Interviewer: The starting design is a nanobody against the copper chaperone PCu(A)C from Chloroflexota.

Target: MKRTVILLLSVMFLLGACGNKEGMEVSDIWARTSTQGTNSAVYFVIQNHTGMTDELIGAASDSAEAVEIHESRMEGDVMTMSRVSSVVLDPAAKVEFTPGGLHIMLVNLKQDLKAGDEIQVTLQFKNSPDITLTATAREATEMNMNN

Starting design: QVQLVESGGGPVEAGGSLRLSCAASGRTFEILAMAWFRQAPGKEREFLSVLFVVSDLPSIADSVKGRFTMSRDPAKITVYLQMNGLKPEDTAVYYCAASRSGILKLSKIEELMDDWGQGTQVTVSS

Co-folded model of the target and the binder:
Amino acid sequence: MKRTVILLLSVMFLLGACGNKEGMEVSDIWARTSTQGTNSAVYFVIQNHTGMTDELIGAASDSAEAVEIHESRMEGDVMTMSRVSSVVLDPAAKVEFTPGGLHIMLVNLKQDLKAGDEIQVTLQFKNSPDITLTATAREATEMNMNN
Amino acid sequence: QVQLVESGGGPVEAGGSLRLSCAASGRTFEILAMAWFRQAPGKEREFLSVLFVVSDLPSIADSVKGRFTMSRDPAKITVYLQMNGLKPEDTAVYYCAASRSGILKLSKIEELMDDWGQGTQVTVSS
Repeated sequence: MKRTVILLLSVMFLLGACGNKEGMEVSDIWARTSTQGTNSAVYFVIQNHTGMTDELIGAASDSAEAVEIHESRMEGDVMTMSRVSSVVLDPAAKVEFTPGGLHIMLVNLKQDLKAGDEIQVTLQFKNSPDITLTATAREATEMNMNN
Repeated sequence: QVQLVESGGGPVEAGGSLRLSCAASGRTFEILAMAWFRQAPGKEREFLSVLFVVSDLPSIADSVKGRFTMSRDPAKITVYLQMNGLKPEDTAVYYCAASRSGILKLSKIEELMDDWGQGTQVTVSS
């Protein structure tokens, strides 16, 4: 209530510019560049400030034919990349979506996604309202090739 | 519906380097992984490296680790094999392959490939 009044009074700049400490905080959101008809990915860091355990259960974007939560990993001599149904978000825990780990897969891009292009990504939660974010496309940083 | 085209092969002196490219086209959203193999004359096809295209997380065969590296073009479905310190025993036809599988047991990797390129010849002179 008091913070809502402060938000209205400072609407121009401060509290609307970034996530606040009272909800799902999403930072460093970006999308991998790719071409129409291929897959790409969205990466970010998410932290749950709601005070209760929640789950990321899905995502949406009109930039792709389908949008899925995936996780990549290597265990022994088995490489996997699989869809996951949800990602648990404990209070205050940071969960990273990074190349080589968790990511939002954009399946079958509807248009080229070039460096600097922006797309809308909606994150869907079990217990919290949807959050729509703008991801800026950039070329992926080089993965560490040393094994 | 997926086509793979390798390029960058050719003759090279021992100790030299080459970079192979493999461009994918067609229904490339079906591709989850891309891989490099080679086949020397009279030998079975040998696995060299694989990555999931979206994750760009390569695995390299022990026989070439330290000399060969695999990477992906940041903007398109093209993978590279950088080959350094080439030896005459690296003479082979090099193949690009793609898989629709999200589970890749490396000891069985060849049979998990769904699409293959036609190959590019690498010849290392002594």

How does it sit?

Designer: The structures and binding outcomes here are computed predictions, not measurements. Numbering is sequential along each chain, with no antibody scheme.

The binder's CDR3 backbone pairs with target Asp77, Met79 and Met81. In CDR2, Phe52 rests on target Met79, Thr80 and Met81, and Val54 meets target Asn39, His103 and Met105. CDR1 lies against target Gly37 and Thr38.

Interviewer: The first trial is Ser55→Thr. This CDR2 serine only grazes target Arg32, Ser72, Pro99 and Gly100. What happens?

Designer: Predicted binding is improved, and this becomes the working design. Thr55 makes a backbone hydrogen bond to target Arg32, while binder Val54 loses one to target Tyr43. Threonine's branched side chain may steady the loop.

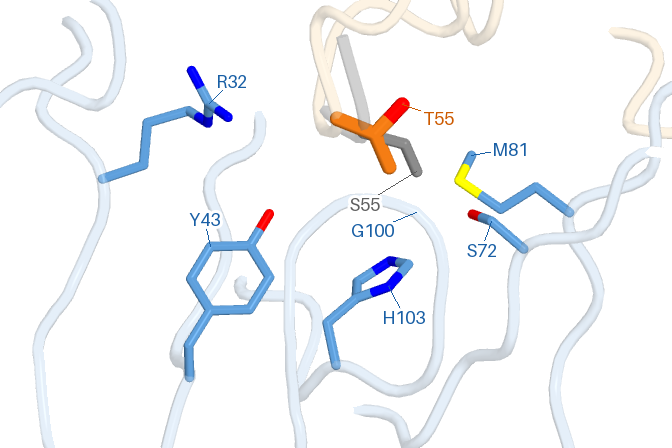
Ser55→Thr, with the old side chain gray, the new one orange, and target residues including Arg32, Tyr43 and His103 blue. Throughout, dashed lines are the polar contacts of just the one model drawn; some don't hold up in repeat predictions, and the text doesn't count them.

Interviewer: What about Asp56→Glu + Leu57→Met + Pro58→Gln? Asp56 brushes target Arg32, Leu57 brushes Met79, Pro99 and Gly100, and Pro58 has no lasting partner.

Designer: Computed binding goes up, so all three carry forward. Glu56 forms a salt bridge with target Arg32, Met57 lies along target Ser72, Arg73 and Met74, and Gln58 makes little contact. Longer reach at 56 and 57 probably helps, though neither replacement is isolated.

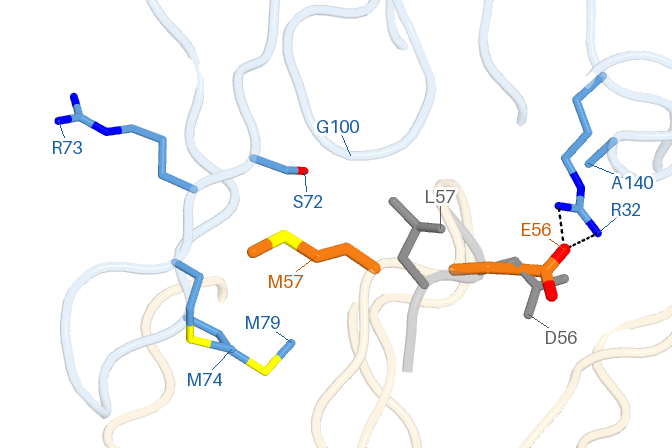
Leu57→Met and Asp56→Glu beside target Arg32, Ser72, Arg73 and Met74.

Interviewer: Next is Val54→Met + Gly102→Met + Lys105→Arg. Val54 nestles among target Asn39, Ser40, Ala41 and Met105. Gly102 pairs with target Met81, and Lys105 bridges to Asp77 and leans on Val78.

Designer: Predicted binding is greatly reduced. Met54 lacks the Ala41 contact, and binder Phe52 comes away from target Thr80 and Met81. Met102 adds packing on Met81, while Arg105 keeps lysine's partners. Either new methionine could be crowding the interface.

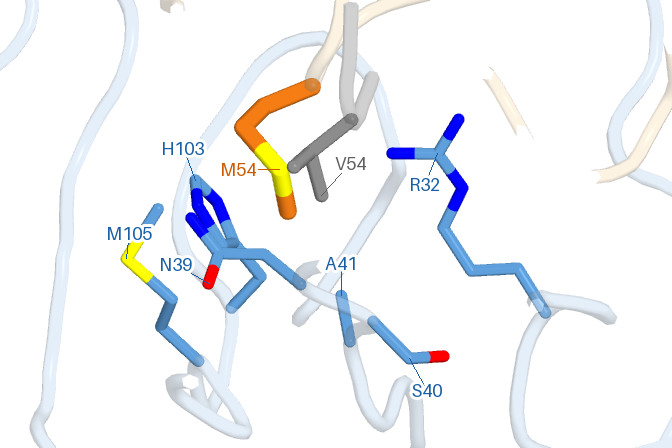
Val54→Met among target Asn39, Ser40, Ala41 and Met105.

Interviewer: And Thr28→Leu + Ile103→Thr + Lys105→Arg? Thr28 in CDR1 skims target Gly37 and Thr38, Ile103 rests on Thr80, and Lys105 holds Asp77 and Val78.

Designer: This is predicted to bind more tightly and becomes the working design. Leu28 settles against target Thr38, while Thr103 and Arg105 keep the existing contacts. The added packing may explain the gain, and arginine now seems an unlikely cause of the previous drop.

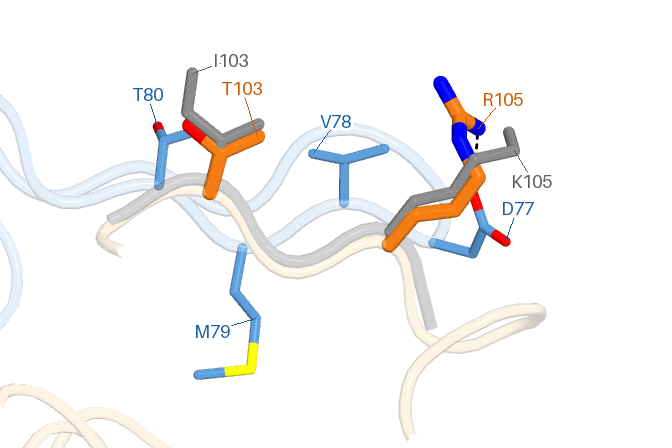
Ile103→Thr and Lys105→Arg along target Asp77 to Thr80.

Interviewer: How does Phe52→Pro + Val54→Tyr + Leu104→Phe fare? Phe52 covers target Met79 to Met81, Val54 occupies the pocket by Ala41, and Leu104 pairs with the Met79 backbone.

Designer: It is strongly disfavored by the calculation. Pro52 loses target Thr80 and Tyr54 loses Ser40 and Ala41, although Phe104 gains packing on Met79 and Met81. Tyrosine may be too large for the pocket, and proline may distort CDR2.

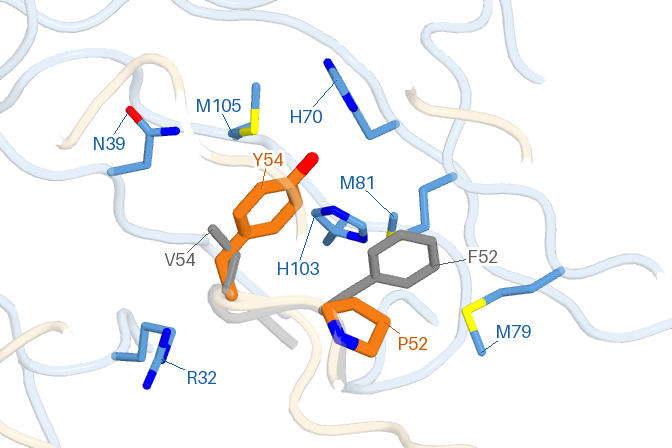
Val54→Tyr and Phe52→Pro near target Asn39, Met79, Met81 and Met105.

Interviewer: In CDR3, take Gly102→Lys + Leu104→Ile + Arg105→Thr. The first two pair with target Met81 and Met79, and Arg105 has the Asp77 salt bridge.

Designer: Computed binding goes down. The backbone bonds survive, but Thr105 hardly reaches target Asp77 or Val78. Losing that long, positive side chain is a plausible cause.

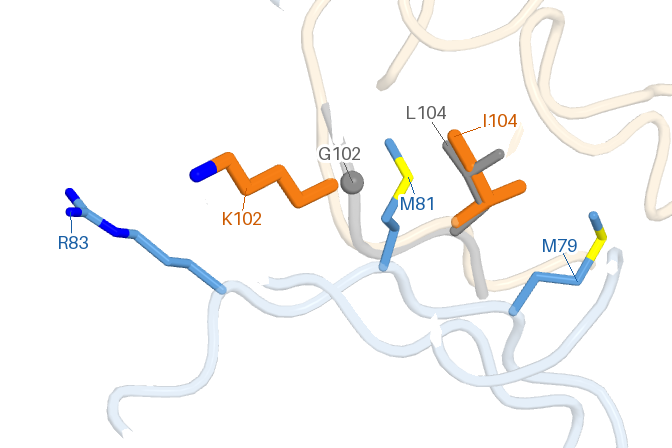
Gly102→Lys and Leu104→Ile with target Met79, Met81 and Arg83.

Interviewer: What of Ile31→Tyr + Thr103→Asn + Ser107→Arg? Ile31 grazes target Asn39, Thr103 sits on Thr80, and Ser107 hydrogen bonds to Asp77.

Designer: The set is predicted to diminish binding. Tyr31 stays peripheral, Asn103 loosens from target Thr80, and Arg107 gives up the bonds to Asp77. Both CDR3 losses could contribute.

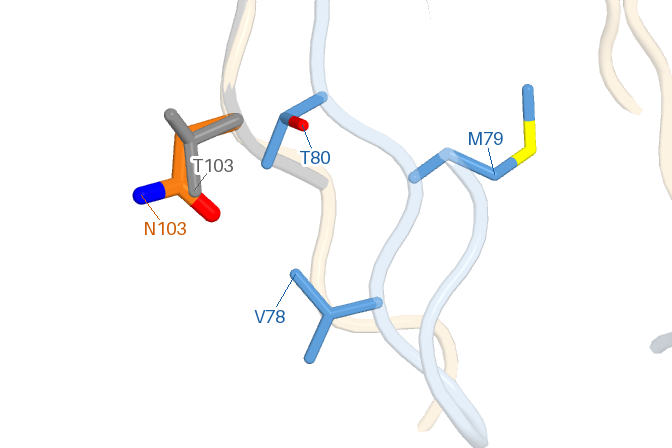
Thr103→Asn beside target Val78, Met79 and Thr80.

Interviewer: Then comes Val54→Ala + Ser59→Glu + Leu106→Val. Val54 is in its pocket, Ser59 hydrogen bonds to target Asn147, and Leu106 lies against Asp77.

Designer: Computed binding goes down sharply. Ala54 keeps a backbone bond to target Arg32 but none of valine's packing. Glu59 shifts to target Met74 and Met79, and Val106 retains Asp77. An underfilled pocket is my leading inference.

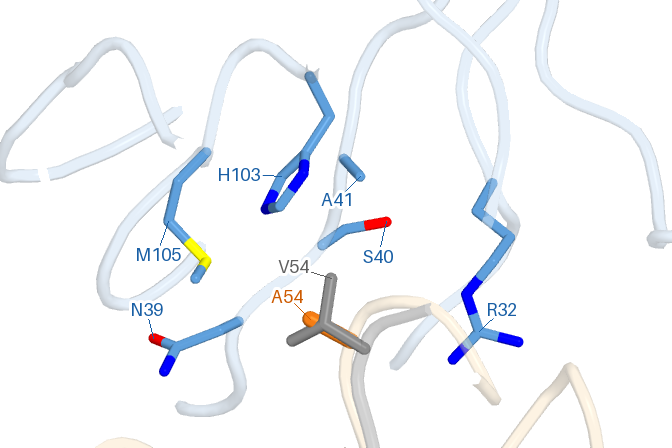
Val54→Ala among target Arg32, Asn39, Ala41 and Met105.

Interviewer: What does Glu56→Leu do alone, where glutamate bridges to target Arg32?

Designer: Predicted binding is reduced. Leu56 touches target Arg32 and Ala140 to Glu142 and pairs with the Met143 backbone, but the salt bridge goes, and binder Val50, Phe52 and Val54 each lose some packing. The new contacts apparently cannot make up for those losses.

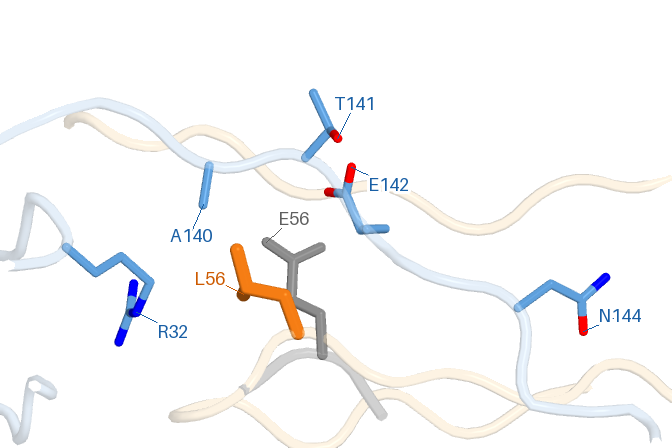
Glu56→Leu near target Arg32, Ala140, Thr141 and Glu142.

Interviewer: And Leu106→Met? Leucine rests on target Asp77 and bonds to it backbone to backbone.

Designer: Predicted binding is essentially unchanged, so leucine stays. Met106 keeps both contacts and also reaches target Met79, which seems to add little.

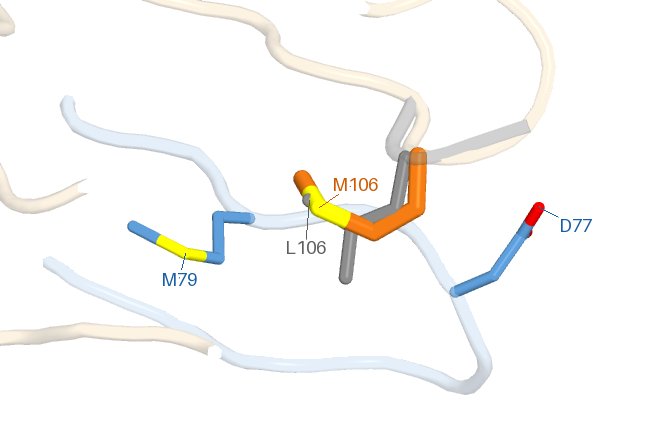
Leu106→Met with target Asp77 and Met79.

Interviewer: Next door is Ser107→Lys, replacing the serine that hydrogen bonds to target Asp77.

Designer: Computed binding stays about level, and serine remains. Lys107 forms a salt bridge to Asp77 as binder Arg105 loses its own, suggesting that one interaction simply substitutes for another.

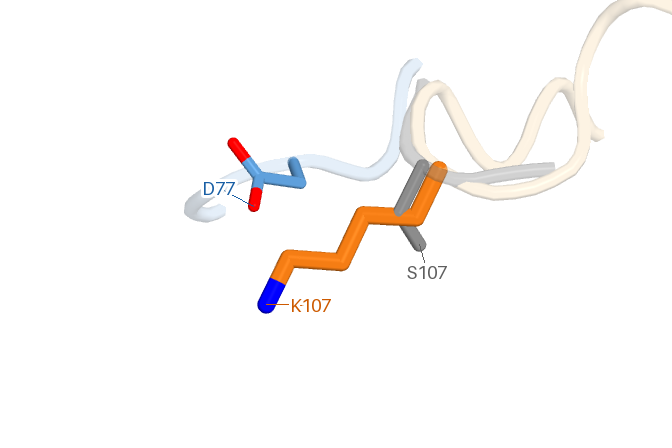
Ser107→Lys beside target Asp77.

Interviewer: How about Leu28→Arg + Leu32→Ile + Leu104→Ile? These leucines meet target Thr38, Met81 and the Met79 backbone, respectively.

Designer: The calculation shows no real preference, so the working design stands. All those contacts persist, and Arg28 adds hydrogen bonds to target Thr35 and the Gln36 backbone. Such bonds may gain little when they compete with water.

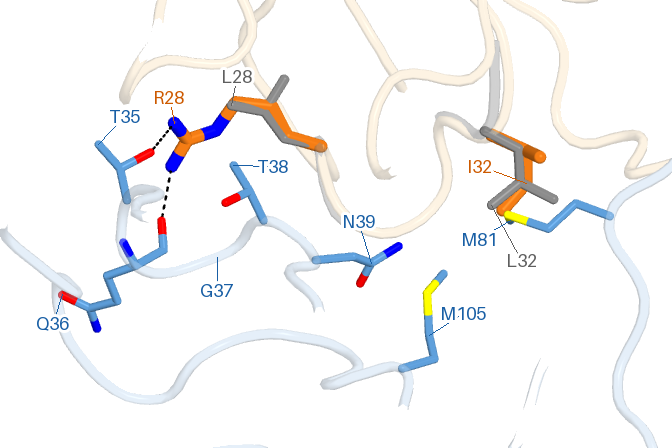
Leu28→Arg and Leu32→Ile near target Thr35, Gln36, Thr38 and Met81.

Interviewer: Consider Val54→Ile + Leu106→Tyr + Ser107→Thr. Valine fills its pocket, and the other two engage target Asp77.

Designer: This is predicted to bind more weakly. Ile54 keeps target Asn39 and Met105 but loses Ser40, Ala41 and the bond to Arg32. Tyr106 holds on to Asp77, whereas Thr107 loses serine's hydrogen bonds. Even one extra carbon may fit poorly at 54 or 107.

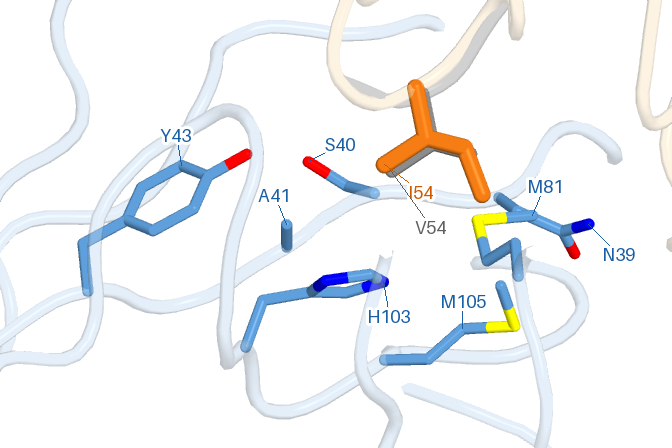
Val54→Ile among target Asn39, Ser40, Ala41 and Met105.

Interviewer: What happens with Leu106→Lys, again at the backbone pairing with target Asp77?

Designer: Predicted binding is about the same, and leucine is retained. Lys106 makes the same contacts, with no salt bridge. This position appears to work mainly through its backbone.

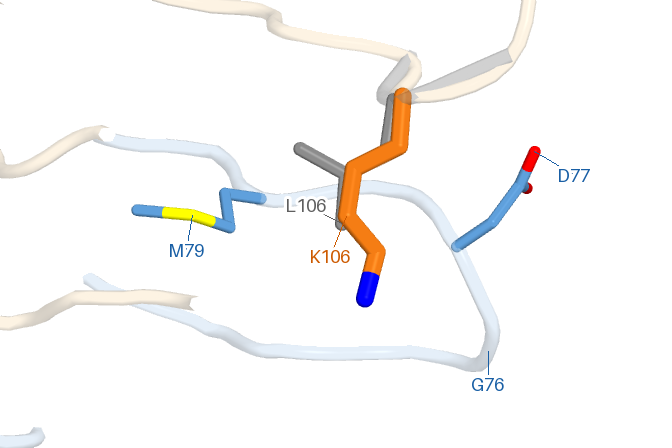
Leu106→Lys with target Gly76, Asp77 and Met79.

Interviewer: And Phe29→His + Glu56→Pro + Gly102→Asn? Phe29 has backbone bonds with target Gly37 and Asn39 and touches Asn108. Glu56 bridges to target Arg32, and Gly102 pairs with Met81.

Designer: The calculation disfavors it. His29 and Asn102 preserve the old contacts and add to them, but Pro56 trades the salt bridge for packing on target Pro99. That loss is a likely contributor, consistent with Glu56→Leu.

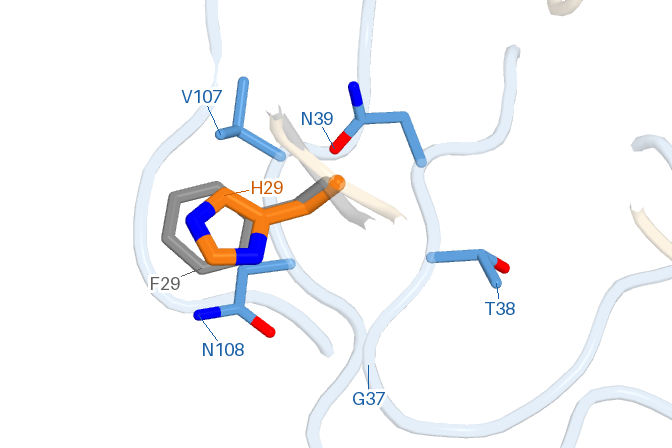
Phe29→His beside target Gly37, Thr38, Asn39 and Asn108.

Interviewer: What about Phe52→Glu + Val54→Asp + Ser107→Thr? The old residues meet target Met79 to Met81, the Ala41 pocket and Asp77, respectively.

Designer: Predicted binding falls steeply. Glu52 hydrogen bonds to target Ser72 but leaves Met79 and Thr80. Asp54 packs only against target Met105, and Thr107 again slips from Asp77. Placing acids against these methionine-rich surfaces probably costs too much in lost hydration.

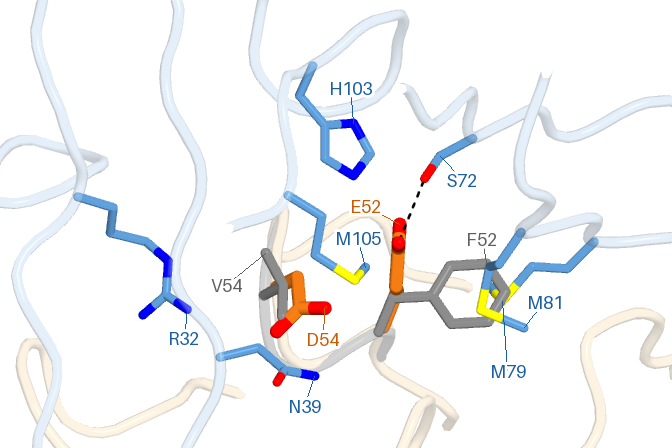
Val54→Asp and Phe52→Glu near target Ser72, Met79, Met81 and Met105.

Interviewer: Now take Leu28→Ile + Thr103→Asp + Leu106→Ile, at positions touching target Thr38, Thr80 and Asp77.

Designer: Computed binding goes down. Both isoleucines keep their partners, but Asp103 only skims target Thr80, as asparagine does. Position 103 may need a side chain branched near the backbone, like threonine or isoleucine.

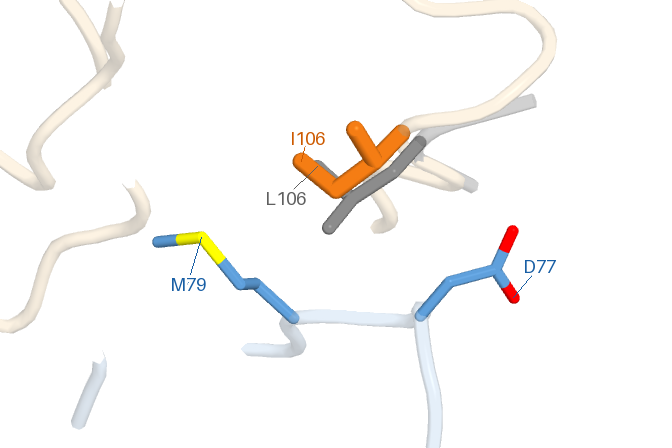
Leu106→Ile with target Asp77 and Met79.

Interviewer: How does Phe29→Met + Phe52→Arg + Gly102→Val turn out? Phe29 touches target Asn108, Phe52 covers Met79 to Met81, and Gly102 pairs with Met81.

Designer: Predicted binding is reduced. Backbone bonds persist at 29 and 102, but Met29 loses target Asn108, and Arg52 exchanges the ring's packing for a hydrogen bond to the target's Met79 backbone. Lost aromatic packing plausibly explains the decline.

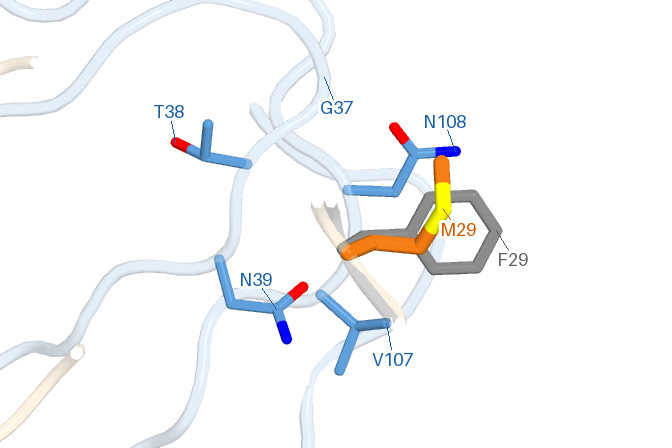
Phe29→Met beside target Gly37, Asn39 and Asn108.

Interviewer: Which design comes out best overall?

Designer: The working design from the fourth trial, carrying Thr28→Leu + Ser55→Thr + Asp56→Glu + Leu57→Met + Pro58→Gln + Ile103→Thr + Lys105→Arg. It is predicted to bind far more tightly than the start, with a confidently modelled interface.

Final design: QVQLVESGGGPVEAGGSLRLSCAASGRLFEILAMAWFRQAPGKEREFLSVLFVVTEMQSIADSVKGRFTMSRDPAKITVYLQMNGLKPEDTAVYYCAASRSGTLRLSKIEELMDDWGQGTQVTVSS

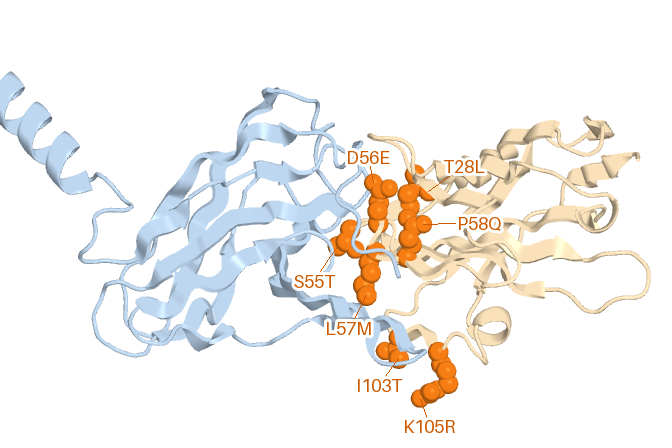
The whole final complex, with the target pale blue, the binder pale orange and side chains that differ from the start as orange spheres.

Interviewer: What does this target want from a binder?

Designer: The predictions favor a closely fitted CDR2: an aromatic ring at 52 over target Met79 to Met81, valine at 54 in the pocket by Ala41, threonine at 55, glutamate at 56 reaching Arg32, and a long, flexible side chain at 57. Of these, only 55 and 56 are tested alone.

They also favor CDR3 backbone pairing along target Asp77 to Met81, with threonine or isoleucine at binder position 103 and a positive charge near target Asp77. Binder position 106 tolerates methionine or lysine. In CDR1, the favored design packs Leu28 against target Thr38 and Phe29 against target Asn108.

The predictions argue against removing the Arg32 salt bridge and, with less certainty because the replacements come in groups, against resizing binder Val54, putting charge at 52 or 54, or replacing Gly102. Added contacts are no sure gain, especially when they displace existing ones.